# Mutating a nanobody against a Methanocella response regulator

Target, a CheY-like response regulator from Methanocella (possibly one domain of it): MPMIECSPACRVGIAIVEDEKELVKVYEKAFSRRKIEICFIAYDGLEAVKLYLSCTPRPHAVLMDYRLPIMNGLEATSEIKKIDPEAKVIFLSADVSVRDDAMKAGAFAFLKKPASLKEILDTVQKALGRIPAV

Starting nanobody, numbered sequentially rather than by an antibody scheme: DVQLVESGGGVVQPGGSLRLSCVASGYISSMLYIGWYRQAPGKEREKVAHIISSGSTNYADSAKGRFTISRDESKNTVYLQMNSLRPEDTAAYYCRAIPLDSIEWYWGQGTLVTVSS

This is the structural model for those sequences.
């Protein structure tokens, strides 16, 4: 796949992978208020993989929902980590039974849905290196 | 530039089995995603199963436990083994793929499966 130049801010920014467009708008607003750069938005797991692999520079972290059309978040995480072992994927799922699989696939963190916006933002800022990981 | 050719469809009784084949003119090892889809008369095309480049597989609820997707790179072929077939599985079955290095989806022409008593 040919490399596509993305904003230089991707190096310190986040990608959002979420199929619910209204929830994406909530994340966009929240991240903008905290000056968190959004590298790209993907609405399914296959789109996420292709955008991640084609962007230069790559996003610093990825907010990855589990239930996605075409390719789910676990599959997408596995593909991304296979090509970029340093990718920081924050995994979101209402299904806690997939937590072990997500961590084995190399997720940086797992958040159980429903998660508060504060909890999500704290985790994103840890992944971006803005606050210390615990 | 990629061509996908399905085969293996036919008429089978309920409870029977069929194996569908999808032969690619390009290398299946270069495909990020290969999936089987179906379209019953009067219905929208729906996913049945897929396999991704890492080897992981995924199935629609209607296929779980009955169907198995697999690939054989030496034959450049992806299979859909269909067991315990039901009349509601009657449809045209299509192979769909996208290479890792392409933005284009490719579709086969389809193979017809009829499950009737």
């Amino acid at each position: 796949m040919p490399m596509i130049e993305c904003s230089p801010a991707c190096r310190v920014g986040i990608a959002i992978v979420e199929d619910e467009k209204e929830l994406v708008k909530v994340y966009e607003k929240a991240f903008s208020r905290r000056k968190i750069e959004i590298c790209f938005i993907a609405y399914d797991g296959l789109e996420a993989v292709k955008l991640y692999l084609s962007c230069t520079p790559r996003p610093h972290a990825v907010l990855m929902d589990y239930r996605l059309p075409i390719m789910n978040g676990l599959e997408a995480t596995s593909e991304i980590k296979k090509i970029d072992p340093e990718a920081k994927v924050i995994f979101l799922s209402a299904d806690v039974s997939v937590r072990d699989d997500a961590m084995k696939a190399g997720a940086f963190a797992f958040l159980k849905k429903p998660a508060s916006l504060k909890e999500i933002l704290d985790t994103v800022q840890k992944a971006l290196g803005r606050i210390p990981a615990v | 530039d990629v061509q996908l050719v399905e085969s293996g469809g036919g008429v089978v009784q309920p409870g029977g089995s069929l194996r569908l084949s999808c032969v690619a003119s390009g290398y299946i090892s270069s495909m990020l995603y290969i999936g089987w889809y179906r379209q019953a008369p009067g219905k929208e095309r729906e996913k049945v199963a897929h396999i991704i480049s890492s080897g992981s597989t995924n199935y629609a609820d209607s296929a779980k436990g009955r169907f198995t997707i697999s690939r054989d790179e030496s034959k450049n072929t992806v299979y859909l083994q269909m067991n315990s077939l039901r009349p509601e599985d009657t449809a045209a079955y299509y192979c769909r793929a996208i290479p890792l290095d392409s933005i284009e989806w490719y579709w086969g022409q389809g193979t017809l499966v009829t499950v009737s008593s």

All structures and binding outcomes here were predicted, with no affinity measurements behind them.

## 1. L32F

The binder's Leu32, in CDR1, lay against target Leu46, Val49, Lys50, Met71 and Glu79. With L32F, the target was predicted to be held more weakly. No reliable pose emerged; the ring may have been too bulky for this largely hydrophobic patch.

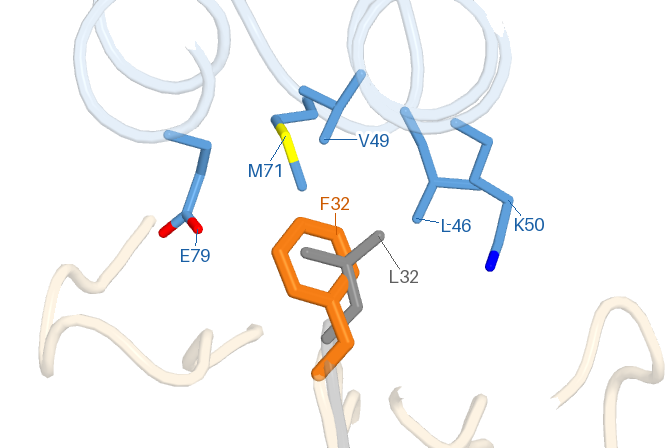
L32F laid onto the earlier pose near Leu46, Val49 and Met71, with the old side chain gray, the new one orange and target residues blue. The close-ups each come from a single predicted structure, whose polar contacts are dashed; the discussion ignores those that don't recur across predictions.

## 2. L32I

L32I replaced the same leucine with its isomer. The target was expected to find this an essentially unchanged partner. Ile32 reached only Leu46 and Val49, and binder Tyr33 lost target Leu46, so a leucine-sized aliphatic group apparently sufficed even with fewer contacts.

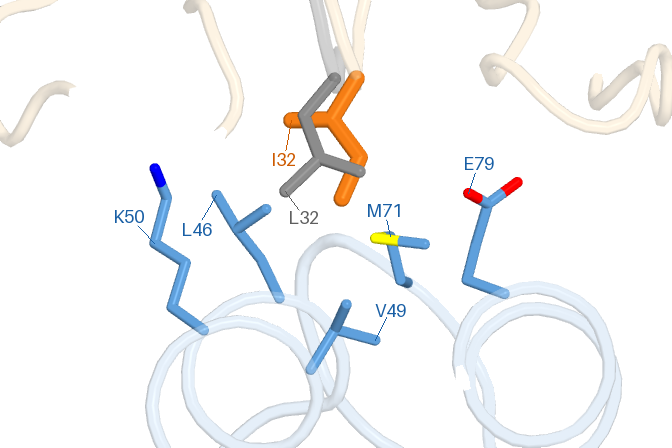
L32I beside target Leu46, Val49 and Met71.

## 3. L32F and I98F

L32F was paired with I98F in CDR3, where isoleucine touched target Leu46 and Lys50. The modelled complex was far less stable, with no dependable pose. Two rings may have crowded the same patch, though I98F was never tested alone.

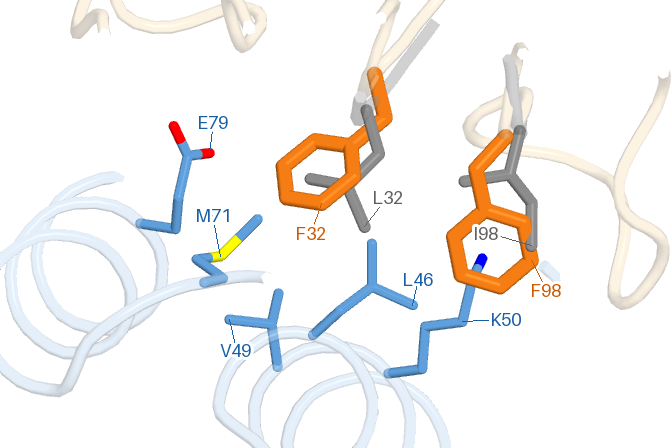
L32F and I98F laid onto the earlier pose near target Leu46 and Lys50.

## 4. S54H

Binder Ser54, in CDR2, hydrogen-bonded to target Glu79 through both backbone and side chain. Under S54H, predicted binding was worse. The pose was uncertain, but an imidazole probably could not stand in for the compact hydroxyl.

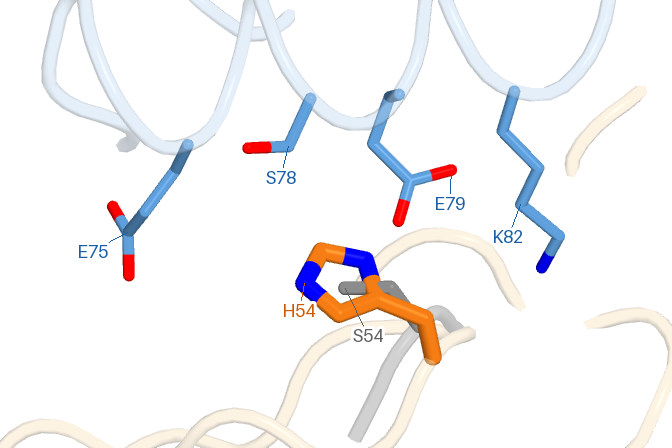
S54H near target Ser78, Glu79 and Lys82.

## 5. Y33V and I52N

Binder Tyr33 rested on target Leu46 and Ile70, and binder Ile52 on Met71, Glu75 and Glu79. The double variant was predicted to bind far less avidly than the best design so far. It had no trustworthy pose. Both mutations removed nonpolar surface, and either could have been responsible.

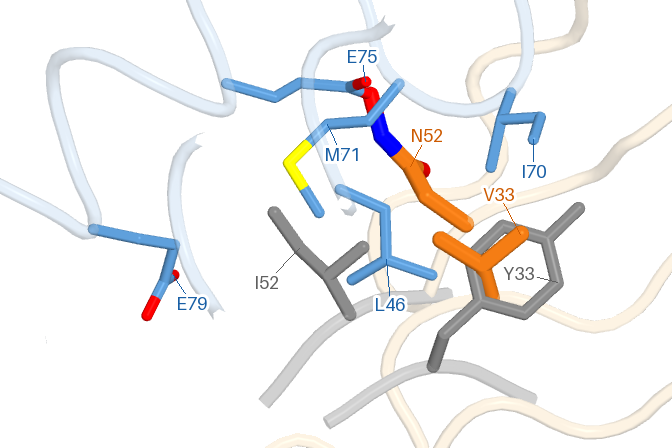
Y33V and I52N near target Leu46, Ile70 and Met71.

## 6. I52V and S54T

These mutations trimmed the isoleucine over target Met71 and added a methyl to the serine bonded to Glu79. With both, the target was predicted to be held more tightly, and this became the best design so far.

Val52 kept only Met71. Thr54 preserved both hydrogen bonds while nestling against Ser78 and Glu79, and binder Ser53 gained a backbone bond to Glu79. A better-seated CDR2 was a plausible explanation, though neither mutation was isolated.

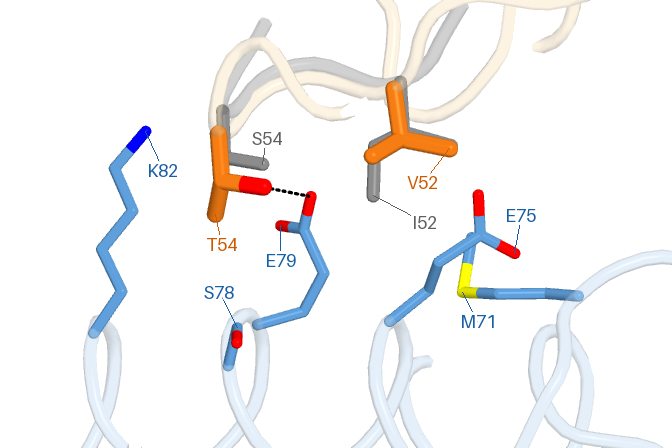
I52V and S54T beside target Met71, Ser78 and Glu79.

## 7. S53A and T54D

Binder Ser53 and Thr54 each bonded to target Glu79 through backbone and side chain. After S53A and T54D, the target was expected to find the binder a much looser partner. No pose was credible. Together the mutations removed both hydroxyls and brought a negative charge toward Glu79, probably repelling it.

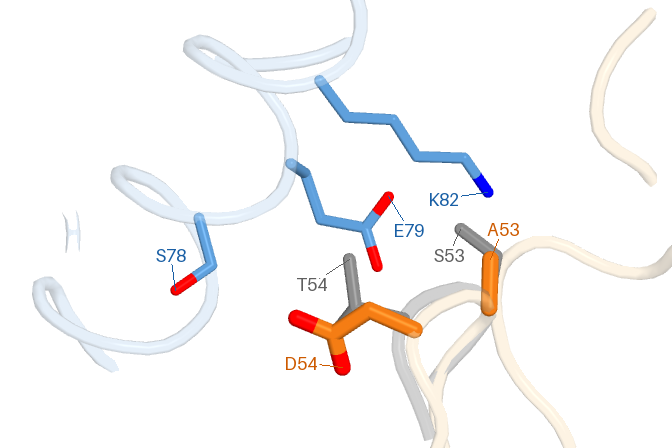
S53A and T54D laid onto the earlier pose near target Glu79.

## 8. I103D

Binder Ile103, in CDR3, had no lasting contact with the target. Following I103D, the computed complex was more stable, and the mutation was carried forward. Asp103 only grazed target Met1 and Lys50, so contacts explained little. Attraction to the lysine, or removal of an exposed hydrophobic group, may have helped.

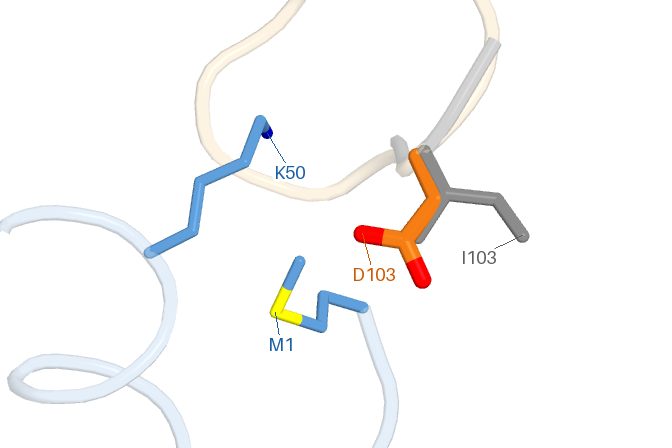
I103D near target Met1 and Lys50.

## 9. Y33R

Y33R replaced the CDR1 tyrosine covering target Leu46 and Ile70. Predicted binding was far worse, and no convincing pose was found. A charged, flexible side chain presumably suited those hydrophobic residues poorly.

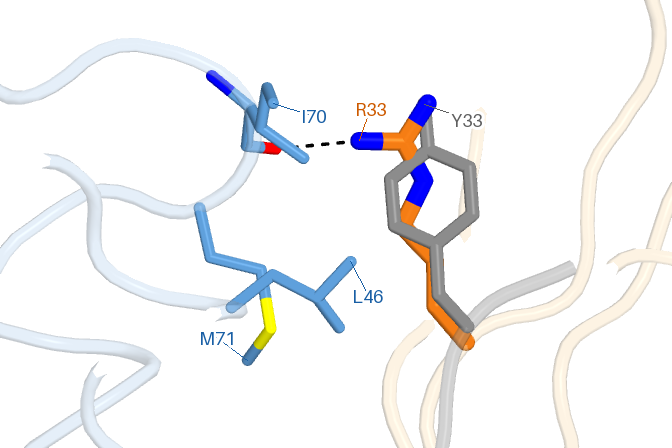
Y33R near target Leu46, Ile70 and Met71.

## 10. S53A and D103E

Binder Ser53 bonded to target Glu79, while binder Asp103 skimmed Met1 and Lys50. The double variant was predicted to bind less avidly than the best design so far.

The pose shifted, leaving Ala53 just brushing target Leu53. Glu103 formed a salt bridge with Lys50, binder Ser56 bonded to Glu79 and Lys82, and binder Asn58 met Glu75. However, binder Leu32 lost Val49, Met71 and Glu79. Losing the Ser53 anchor may have let the binder slide, although D103E could have contributed.

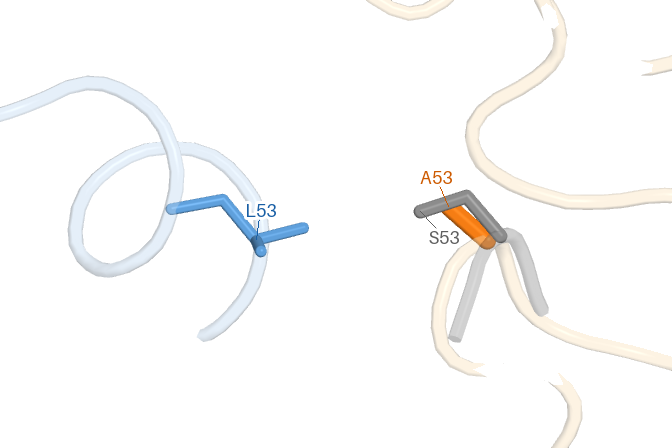
S53A near target Leu53, with the old binder laid onto the new pose.

## 11. T57G and P99D

Binder Thr57 lightly touched target Glu75, and the backbone of binder Pro99 bonded to Lys50. With T57G and P99D, the target was predicted to be held far more weakly.

Neither new residue made steady contact, and binder Leu100 and Ser102 also lost their backbone bonds to Lys50. Gains elsewhere, including an Asp103 salt bridge to that lysine, did not compensate. Proline may have held CDR3 in shape, though the glycine's share was unknown.

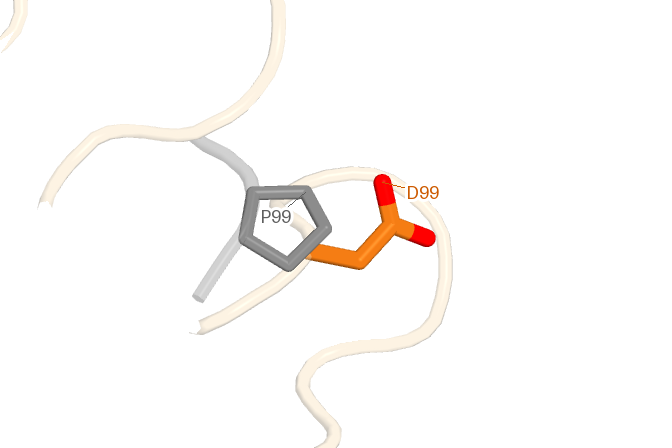
P99D, with no target residue close enough to be drawn.

## 12. L32M

L32M returned to the leucine on the target's Leu46, Val49 and Met71 patch. The target was expected to find this a far looser partner. Met32 kept Leu46, Val49 and Glu79 but lost Lys50 and Met71, and binder Tyr33 and Leu100 left target Leu46 and Leu53, respectively. Isoleucine had shed contacts harmlessly, so methionine's flexibility or unbranched shape may have mattered more.

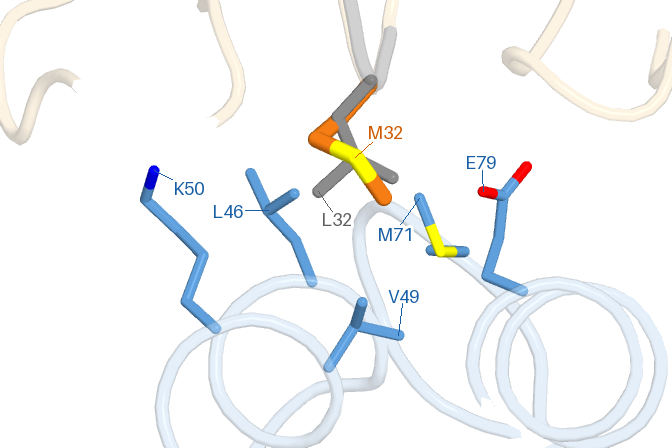
L32M beside target Leu46, Val49 and Glu79.

## 13. S102P

Binder Ser102 bonded to target Lys50 through its backbone. Following S102P, the modelled complex was much less stable. Pro102 lost that bond, and binder Tyr33 and Leu100 again left Leu46 and Leu53. Asp103 gained a salt bridge to Lys50, but proline's rigid ring probably distorted the loop.

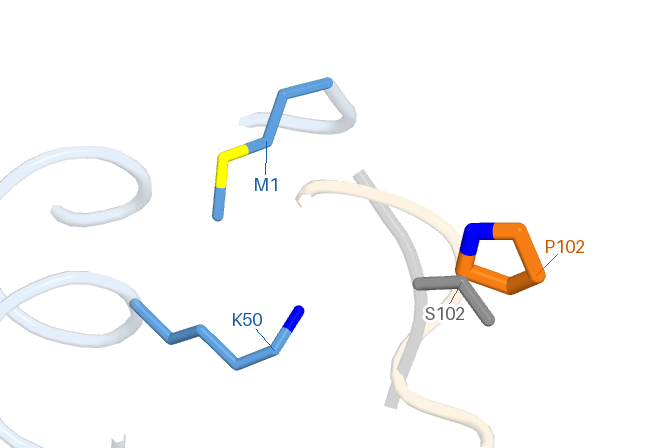
S102P near target Met1 and Lys50.

## 14. S53T

S53T added a methyl to a binder serine bonded to target Glu79. Under this mutation, predicted binding was worse. Thr53 kept the backbone bond but lost the side-chain one, perhaps because branching turned its hydroxyl away.

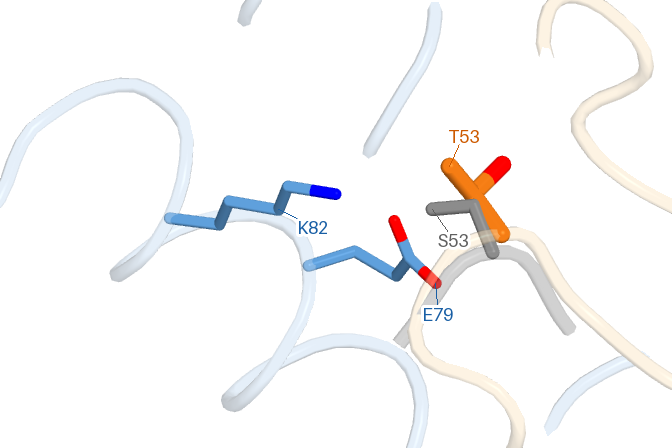
S53T beside target Glu79 and Lys82.

## 15. S102Y

S102Y put a large ring on the binder residue whose backbone held target Lys50. The variant was predicted to bind about as well as the best design so far, and was not kept. The backbone bond survived and Asp103 formed a salt bridge with Lys50, suggesting that the main chain mattered most at 102.

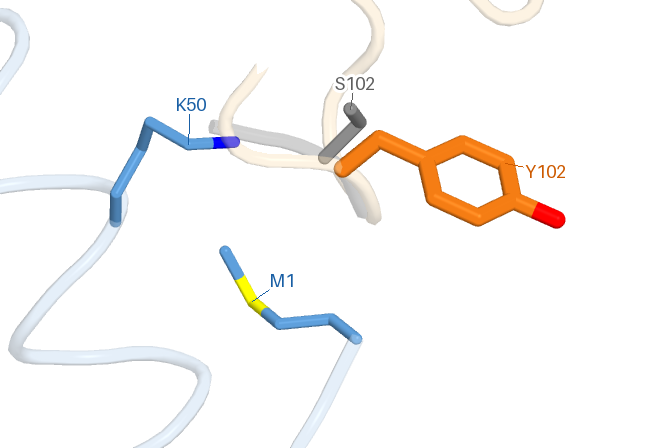
S102Y near target Met1 and Lys50.

## 16. T54G

Binder Thr54 leaned on target Ser78 and Glu79 and bonded to the latter. With T54G, the target was predicted to be held more weakly. Glycine retained only the backbone bond, and binder Ser53 lost its own backbone bond to Glu79. The threonine side chain probably both gripped the target and steadied CDR2.

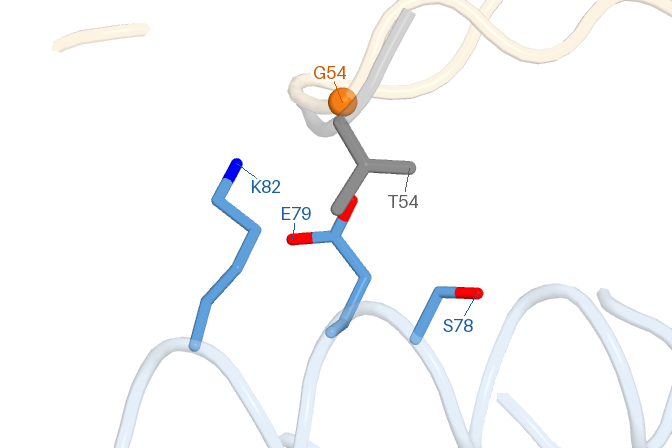
T54G beside target Ser78, Glu79 and Lys82.

## 17. S56F

Binder Ser56, in CDR2, made only glancing contact with target Glu75. With S56F, the target was expected to find the binder a far tighter partner, making this the best design so far.

Phe56 spread over Leu74, Glu75 and Ser78. Binder Ser53 gained a hydrogen bond to Lys82, and Thr54 bonded to Ser78 and touched Lys82, although Tyr33 lost Leu46. The ring likely buried unused helix surface and settled CDR2 against it.

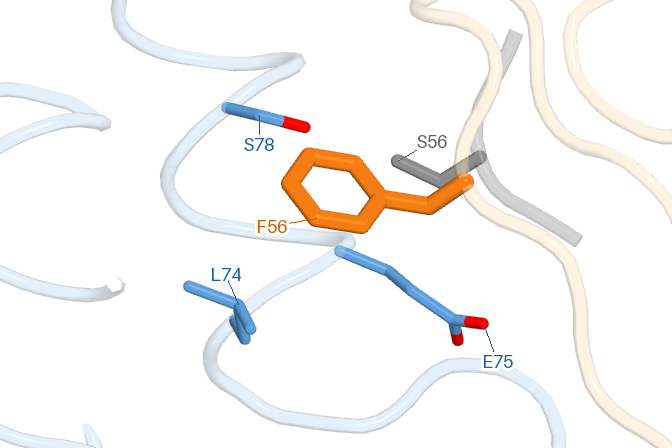
S56F beside target Leu74, Glu75 and Ser78.

## 18. S102N

S102N revisited the binder serine whose backbone bonded to target Lys50. The computed complex was about equally stable, and the mutation was not kept. As with tyrosine, the backbone bond persisted and the Asp103 salt bridge appeared, again suggesting tolerance at this position.

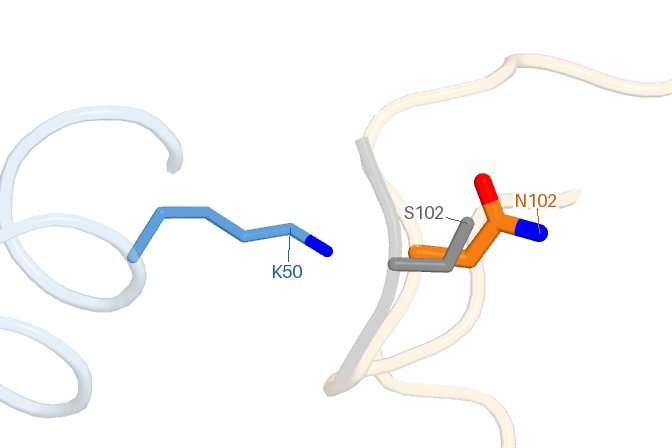
S102N near target Lys50.

## The best design

The best design carried I52V, S54T, S56F and I103D. It was predicted to bind far better than the start, with a confidently modelled interface.

Final sequence: DVQLVESGGGVVQPGGSLRLSCVASGYISSMLYIGWYRQAPGKEREKVAHIVSTGFTNYADSAKGRFTISRDESKNTVYLQMNSLRPEDTAAYYCRAIPLDSDEWYWGQGTLVTVSS

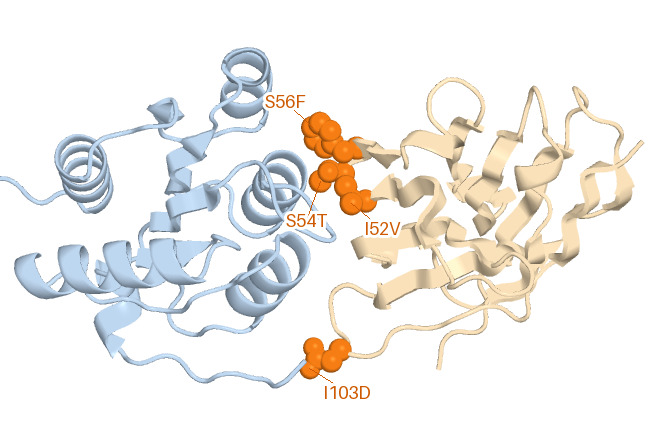
The whole final complex, with the target pale blue, the binder pale orange and side chains that differ from the start as orange spheres.

## What this target wants

Along the target helix from Leu74 to Lys82, the predictions favored small hydroxyl residues facing Glu79: serine at binder position 53 and threonine at 54. Phenylalanine at 56 gave the largest gain, beside Val52 on target Met71 and His50 bonded to target Glu75.

Around target Leu46, Val49 and Ile70, they favored leucine or isoleucine at binder position 32 and keeping Tyr33, with Ile98 and Trp105 also covering Leu46. Target Lys50 was best served by backbone bonds from binder positions 99, 100 and 102, with aspartate nearby at 103. A salt bridge there never made up for losing those bonds.

The predictions disfavored phenylalanine or methionine at 32, arginine at 33, threonine at 53, histidine or glycine at 54, and proline at 102. Paired mutations also cautioned, less conclusively, against an acid at 54 and against replacing Ile98 or Pro99.